The starting design was a 64-residue minibinder of four helices, set against adenylate kinase from Acidobacteriota.

Target: MNGLVLFGSPGSGKGTQAKLLEQCLRIPHVSTGDMLRAKGAAAGSVVVATMEAGALVSDEVVNQMVEDRLSREDAARGFILDGYPRTRAQAEHLCCWFDQRGIRELVIHLSVDYNVIIARLTGRRQCPVCGSLYNIVSQPPRVDELCDRDGQRLVVRDDDRESVIRERLDAYERQTRPVLDYLNAAGRRVYSVDASQGSPEEVFQKIRQALETHDRKENVG

Starting design: MTLRELFKALQTADEKEKYRLMKEIFNRYMNDPDEGDDIFILAQEYDVSLVDIIEYVQYVDANQ

The predicted pose of the binder on its target:
């Protein structure tokens, strides 16, 4: 096994599982989200010239970022790719790139019941003064509805209201379904792992079992 | 404002408002990793590149 490609909706625990996989397998977590944040934090770059020319930067920049990162020596034994591909075109590009290099990837899709995700995301609370985050189920404040640090009444962010969360989940499904459909039609190995229940460690063991299933298929021939 | 409201407003913004909205999207992207995937999804839906938002904000900030 040379690489993992992770998919998961908002609230699925994808980031937590990526860190557990990185620690257990000792291979890099390659997150396009993190790479773009690093780019956003950097002073000065060649891309300043691109903006001055009025050119719009597209999938080609993201594709190149991924290719460059996966070509580094620390990814030669494997990697955990997170946040890419996001489109069918990116998936086609990635599959071609993997095949050219003999990379055999495993796609892991973290599946969470819609209502479980809604419960997870609607429990979020934030202090409007200091920014501290809480969850009314998993990490509640000491005194209900009050920030532990300053005593201010906690709020629900506009994006954490249930109707907005439903819209976010629907948008994720619309964007991700064509990508997963392409990967399946192209004969890639896609495993759905149920992450609706259990601790992060219990979900991690389900992913480990999927990895073992993949290894057994390769060995049986 | 929700992330969707920001992207929607961006569609009809003049140049001054464009910077303000893109700066807000940029700040939310940089400061809240849980919103990263949502920002990518909305950028695709509204046909705006997150890379372009980042570069535009950096360009304007560097020249002020």
């Amino acid at each position: 096994m040379n690489g993992l490609v992770l998919f998961g909706s908002p609230g699925s625990g994808k980031g937590t599982q990526a860190k557990l996989l990185e620690q257990c397998l000792r291979i890099p977590h390659v997150s396009t989200g993190d790479m773009l944040r690093a780019k956003g934090a950097a002073a000065g770059s060649v891309v300043v010239a691109t903006m001055e020319a009025g050119a719009l930067v597209s999938d080609e920049v993201v594709n190149q970022m991924v290719e460059d990162r996966l070509s580094r020596e620390d990814a030669a034994r494997g990697f955990i790719l997170d946040g890419y591909p996001r489109t069918r075109a990116q998936a086609e590009h990635l599959c071609c790139w993997f095949d050219q290099r003999g990379i055999r990837e495993l796609v892991i899709h973290l599946s969470v019941d819609y209502n479980v995700i809604i419960a997870r995301l609607t429990g979020r609370r934030q202090c409007p003064v200091c920014g501290s985050l809480y969850n009314i189920v998993s990490q509640p404040p000491r005194v209900d509805e009050l920030c532990d640090r300053d005593g201010q009444r906690l709020v629900v962010r506009d994006d954490d209201r249930e109707s907005v969360i439903r819209e976010r989940l629907d948008a994720y499904e619309r964007q991700t379904r064509p990508v997963l459909d392409y990967l399946n039609a192209a004969g890639r190995r896609v495993y759905s792992v149920d992450a609706s229940q259990g601790s992060p460690e219990e979900v991690f063991q389900k992913i480990r079992q999927a990895l073992e299933t993949h290894d057994r298929k390769e060995n049986v021939g | 404002m929700t992330l969707r409201e920001l992207f929607k407003a961006l569609q009809t913004a003049d140049e001054k408002e464009k910077y303000r909205l893109m700066k807000e999207i940029f700040n939310r992207y940089m400061n809240d990793p849980d919103e990263g995937d949502d920002i990518f999804i909305l950028a695709q839906e509204y046909d705006v590149s997150l890379v372009d938002i980042i570069e535009y904000v950096q360009y304007v900030d560097a020249n002020q």

The structures were models, and whether each change raised or lowered binding was a computed prediction that no measurement confirmed.

The binder's N-terminus lay beside the target's Asp158 and Asp159, while helices 2 and 4 met the target's helical stretch around Leu36, Arg37, Lys39 and Gly40. Between those two binder helices, an acidic segment formed salt bridges: Asp32, Asp34 and Glu35 with the target's Arg124 or Arg157, Asp37 with its Lys14 and Arg86, and Asp38 with its Arg168. Each round mutated the incumbent, the best design so far.

## Round 1: Positions 40 and 55

F40L and E55D together gave a better predicted binder, which became the incumbent. In helix 3, Leu40 kept the phenylalanine's contact with target Arg86 but no longer reached target Leu36. In helix 4, the shorter Asp55 preserved the salt bridge to target Lys39. Binder Ile54 also came against Lys39, so the smaller side chains may have allowed a closer fit, though neither was tested alone.

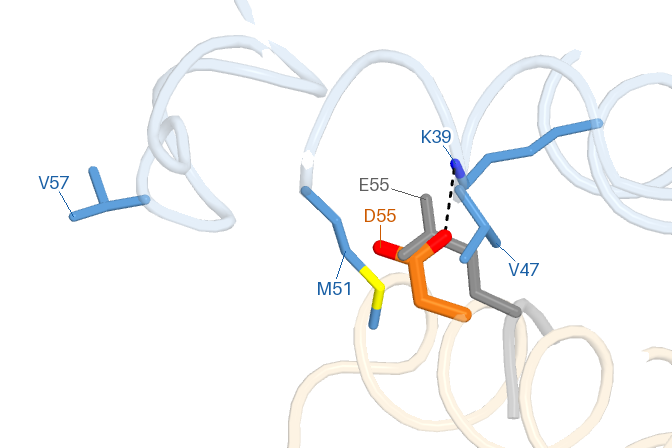
E55D near target Lys39 and Val47, with the old side chain gray, the new one orange and the target's residues blue. Each close-up shows one of several predicted models, with close polar atoms joined by dashes; the discussion ignores those that don't recur across predictions.

## Round 2: Positions 29 and 58

With Y29L and Q58L, the design was a poorer predicted binder. Leu29, in helix 2, lost the tyrosine's hydrogen bond to the backbone of target Gly33. Gln58, in helix 4, had hydrogen-bonded to the target backbone at Lys39, Gly40 and Ala42, whereas leucine merely rested against Gly40. Leaving those backbone groups without a polar partner was a plausible cost.

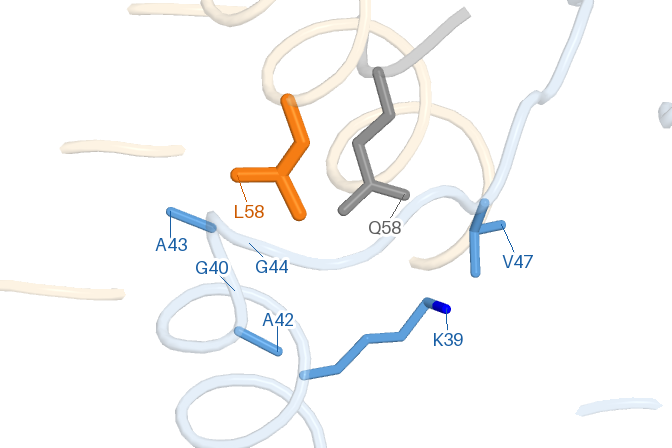
Q58L beside target Lys39, Gly40 and Ala42.

## Round 3: Positions 26, 37 and 52

Combining F26Y, D37K and D52S produced a far poorer predicted binder, which could not be placed reliably on the target. In the incumbent, Phe26 had touched target Gly40, Asp52 had hydrogen-bonded to target Ser58, and Asp37 had grazed target Lys14 and Arg86. A lysine near those positive residues might have been repelled, but the new contacts were unknown.

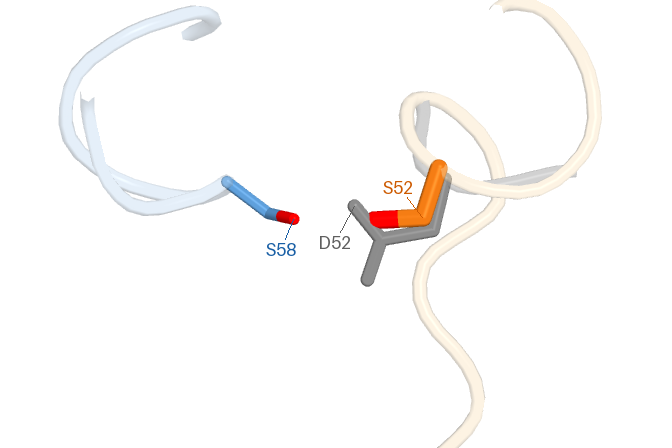
D52S near target Ser58, with the variant laid onto the earlier design's pose.

## Round 4: Positions 4, 29 and 51

R4W, Y29W and V51I yielded a poorer predicted binder. Trp4, in helix 1, replaced a salt bridge to target Glu167 with a hydrogen bond, and Trp29 lost the hydrogen bond to target Gly33. Ile51, in helix 4, added contact with target Leu36 as binder Ile54 lost it. Weaker charge pairing may have outweighed what the extra bulk offered.

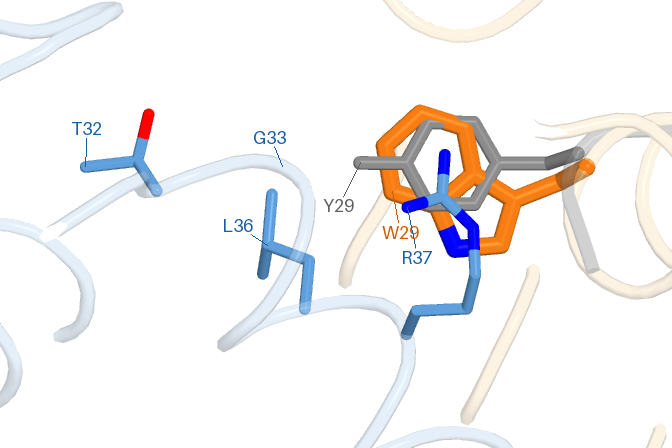
Y29W beside target Gly33, Leu36 and Arg37.

## Round 5: Position 36

The single mutation G36D made a better predicted binder and was carried forward. Gly36, in helix 3, had only brushed target Arg37, but aspartate formed a salt bridge with it. The binder shifted, and its Phe26 and Met30 left target Gly40. The new charge pair apparently outweighed both that loss and the nearness of the target's negative Asp34.

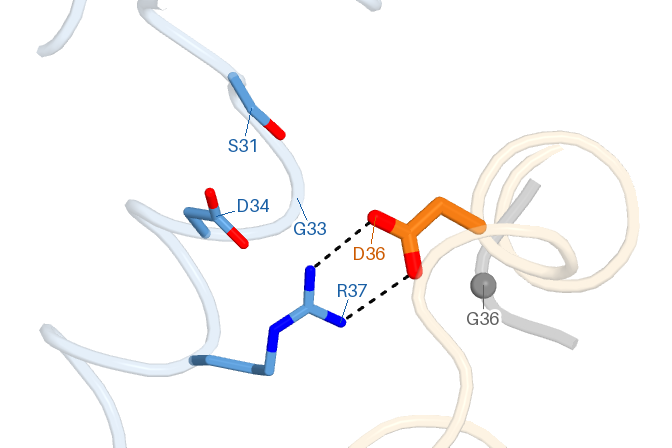
G36D near target Asp34 and Arg37.

## Round 6: Positions 2 and 52

After T2Y and D52N, the design was a far poorer predicted binder. Tyr2 retained the threonine's contacts with target Asp158 and Val164 but lost Asp159, and as the binder moved, Met1 lost its backbone hydrogen bond to Asp158. Asn52 gave up the aspartate's faint contact with target Glu52 and Ala55. The bulky ring may have unsettled the N-terminus, although the lost charge at 52 could also have mattered.

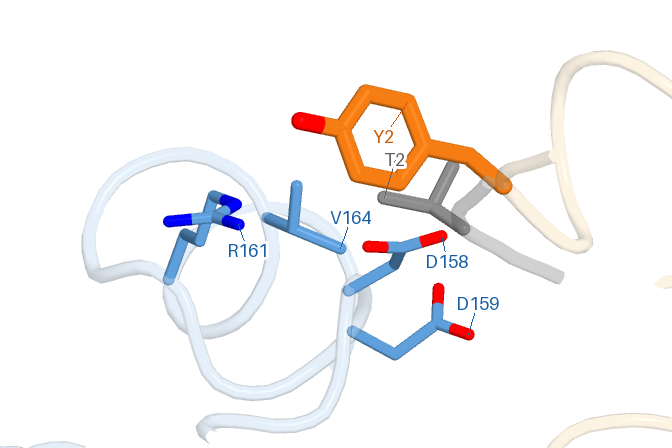
T2Y among target Asp158, Asp159 and Val164.

## Round 7: Positions 36 and 54

Pairing D36M with I54V gave a poorer predicted binder. Met36 touched target Gly33 but could not form the salt bridge to Arg37, and Val54 lost the isoleucine's light contact with target Leu36. The result was consistent with round 5, suggesting that position 36 benefited from charge more than from size.

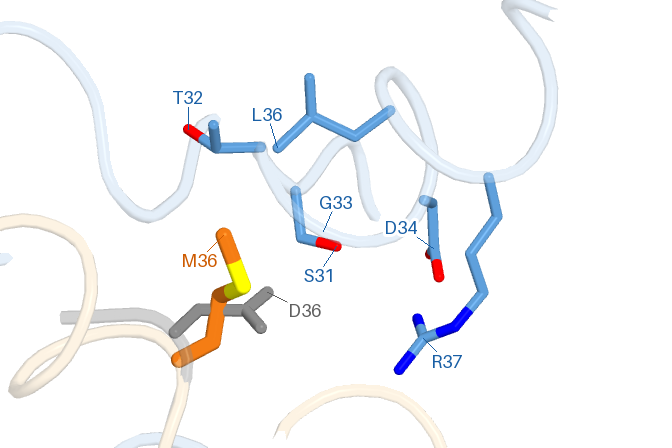
D36M near target Gly33, Asp34 and Arg37.

## Round 8: Positions 1, 29 and 54

The variant carrying M1I, Y29W and I54L was a poorer predicted binder. Ile1 kept the backbone hydrogen bond to target Asp158, which required no particular side chain. Trp29 stayed against target Leu36 and Arg37 but lost its hydrogen bonds to Gly33 and Arg37, while Leu54 met target Gly40 instead of Leu36. The contacts singled out no one cause.

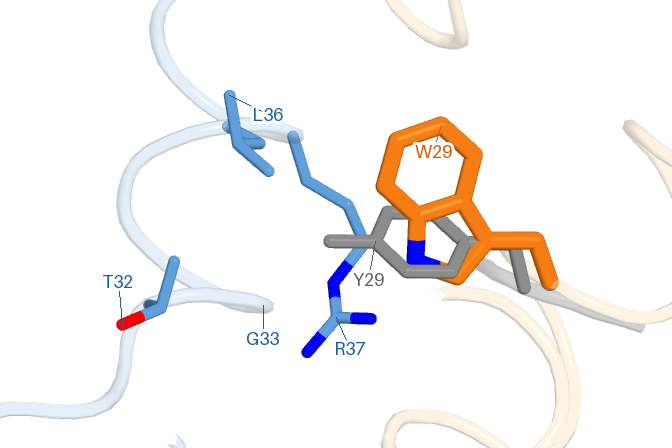
Y29W with target Gly33, Leu36 and Arg37.

## Round 9: Positions 3, 35 and 51

L3P, E35A and V51Y made a far poorer predicted binder, with no dependable placement on the target. Each mutation carried a chemical risk. Proline lacks the amide hydrogen that Leu3 probably donated to target Asp159, alanine could not keep the salt bridge from Glu35 to target Arg157, and tyrosine needed more room than Val51 had occupied beside target Met51.

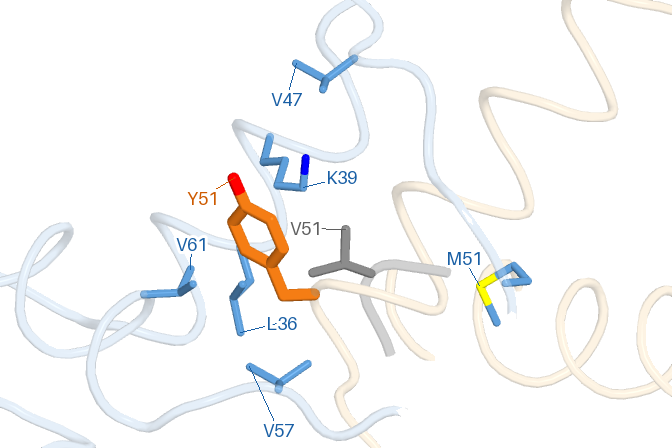
V51Y near target Leu36, Met51 and Val61.

## Round 10: Position 41

I41V alone was enough to give a poorer predicted binder. In helix 3, valine touched the same target residues as isoleucine, Ala171, Tyr172 and Gln175, and even added a backbone hydrogen bond to Gln175, though binder Gln44 lost its own bond to that residue. With one carbon fewer, valine probably filled the site less completely.

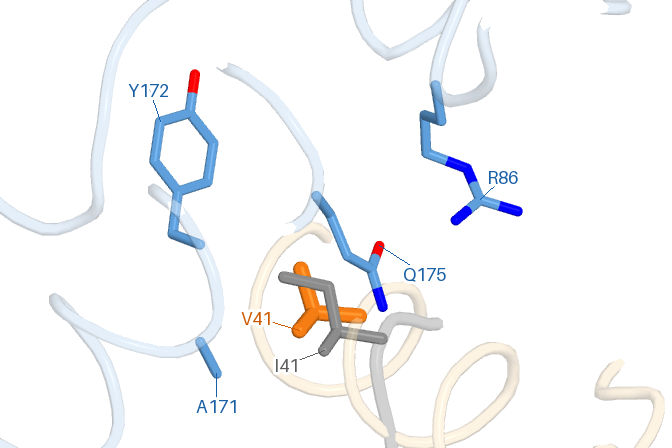
I41V against target Ala171, Tyr172 and Gln175.

## Round 11: Positions 3, 28 and 35

The conservative mutations L3I, R28K and E35D resulted in a poorer predicted binder. Ile3 kept the backbone hydrogen bond to target Asp159, and Asp35 kept the salt bridge to target Arg157. In the shifted complex, however, Lys28 in helix 2 scarcely reached Asp159, with which arginine had formed a salt bridge. Retaining the charge was perhaps insufficient without arginine's reach.

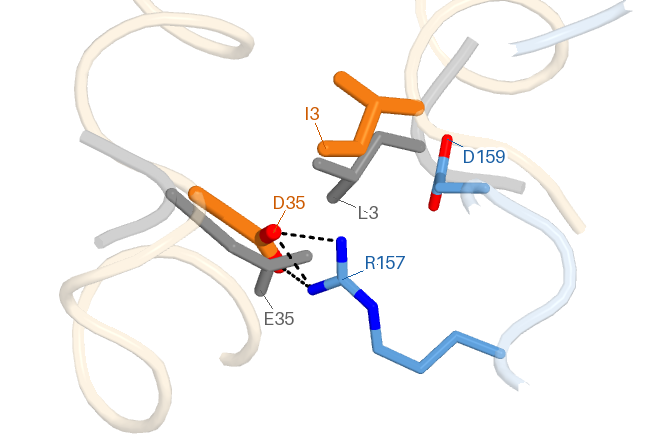
E35D and L3I near target Arg157 and Asp159.

## Round 12: Positions 35 and 54

E35G with I54V was likewise a poorer predicted binder. The loop lost its salt bridge from position 35 to target Arg157, and Val54 again fell short of target Leu36. Neither new residue held a lasting contact, and glycine may also have made the loop too flexible.

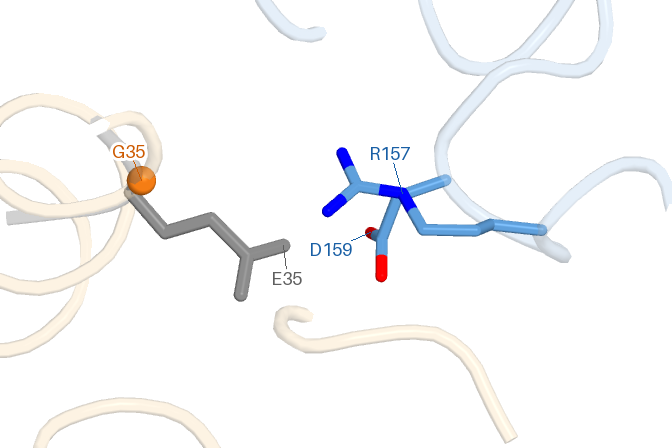
E35G near target Arg157 and Asp159.

## Round 13: Positions 30, 38 and 52

Introducing M30Q, D38I and D52V gave a far poorer predicted binder. The binder shifted, and none of the new side chains stayed in contact with the target. Position 30 lost its packing against target Arg37, and position 38 its salt bridge to target Arg168, which binder Glu35 took up instead. Every variant lacking Asp52 had now fared much worse, but always with other mutations present.

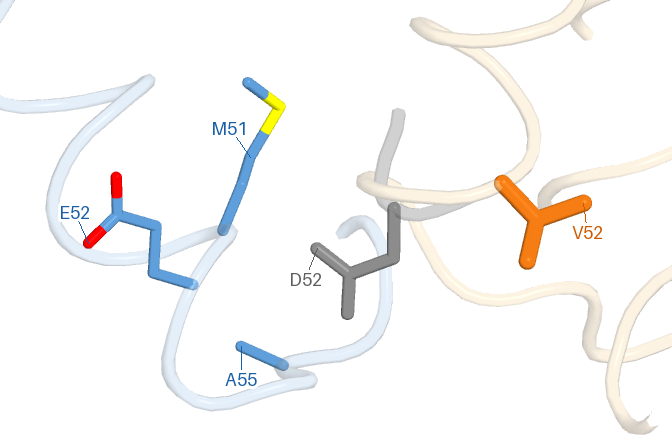
D52V near target Met51, Glu52 and Ala55.

## Round 14: Positions 18, 29 and 35

K18R, Y29L and E35L produced a better predicted binder, and all were kept. Position 18, in helix 2, made no persistent target contact before or after. Leu29 lost target Gly33 but retained contact with Leu36 and the backbone hydrogen bond to Arg37. Leu35 traded the salt bridge to target Arg157 for packing against it, and removed a negative charge near target Asp159. As the binder shifted, Phe26 and Met30 returned to target Gly40.

Less repulsion and renewed packing may explain the gain, though no mutation was isolated. Y29L had also appeared in round 2, so its presence here cast more suspicion on Q58L for that earlier loss.

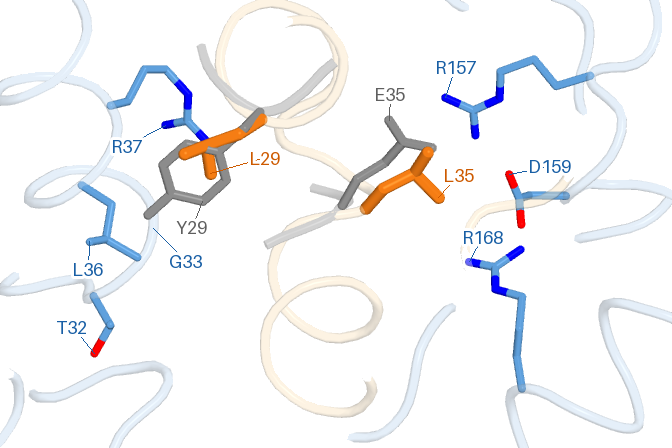
Y29L and E35L with target Leu36, Arg37, Arg157 and Asp159.

## Round 15: Position 38

On its own, D38L made a far poorer predicted binder. Leucine, in helix 3, lay against target Arg168 and Asp159 but could not replace the aspartate's salt bridge to Arg168. Binder Asp32 and Asp37 also lost salt bridges, to target Arg157 and Arg86. Together with round 13, this suggested that Asp38 anchored the acidic segment.

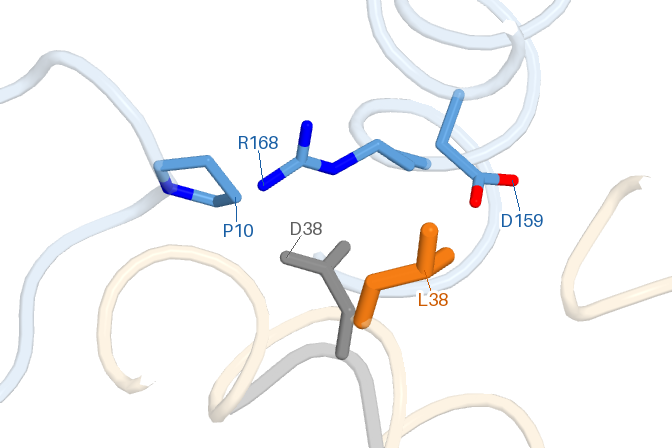
D38L near target Pro10, Asp159 and Arg168.

## What the predictions favored

The best design came from round 14 and carried K18R, Y29L, E35L, G36D, F40L and E55D. It was a far better predicted binder than the starting design, with a confidently modelled interface.

Final design: MTLRELFKALQTADEKERYRLMKEIFNRLMNDPDLDDDILILAQEYDVSLVDIIDYVQYVDANQ

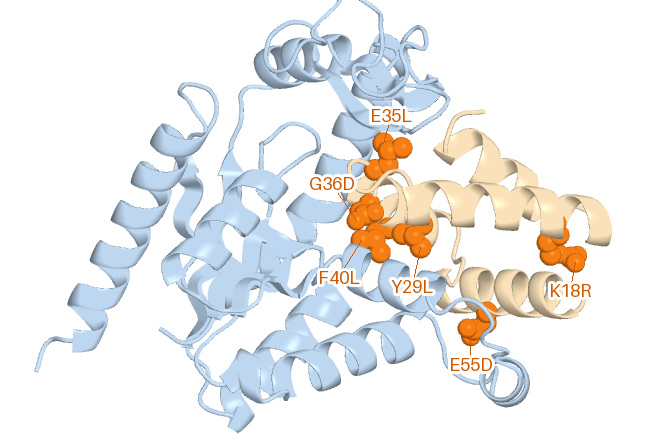
The whole final complex, with the target pale blue, the binder pale orange and the side chains that differ from the start as orange spheres.

The predictions favored acidic side chains facing the target's positive residues. Single mutations supported binder Asp38 opposite Arg168 and binder Asp36 opposite Arg37. The binder's Asp32, Asp34, Asp37 and Asp55 also formed salt bridges, while its Arg4 and Arg28 paired with target Glu167 and Asp159.

Nonpolar contacts appeared to need the right size. Isoleucine was preferred to valine at binder position 41, against target Ala171, Tyr172 and Gln175, and leucine was accommodated at binder positions 29, 35 and 40. Binder Phe26, Met30 and Ile54 covered the target's stretch from Leu36 to Ala41, where binder Gln58 supplied polar bonds to the backbone.

The clearest change to avoid was a hydrophobic residue at binder position 38. Evidence from combined mutations, and therefore less certain, also argued against lysine at 37, proline at 3, large aromatics at 2, 4 or 51, tryptophan at 29, and replacing Asp52 or Gln58.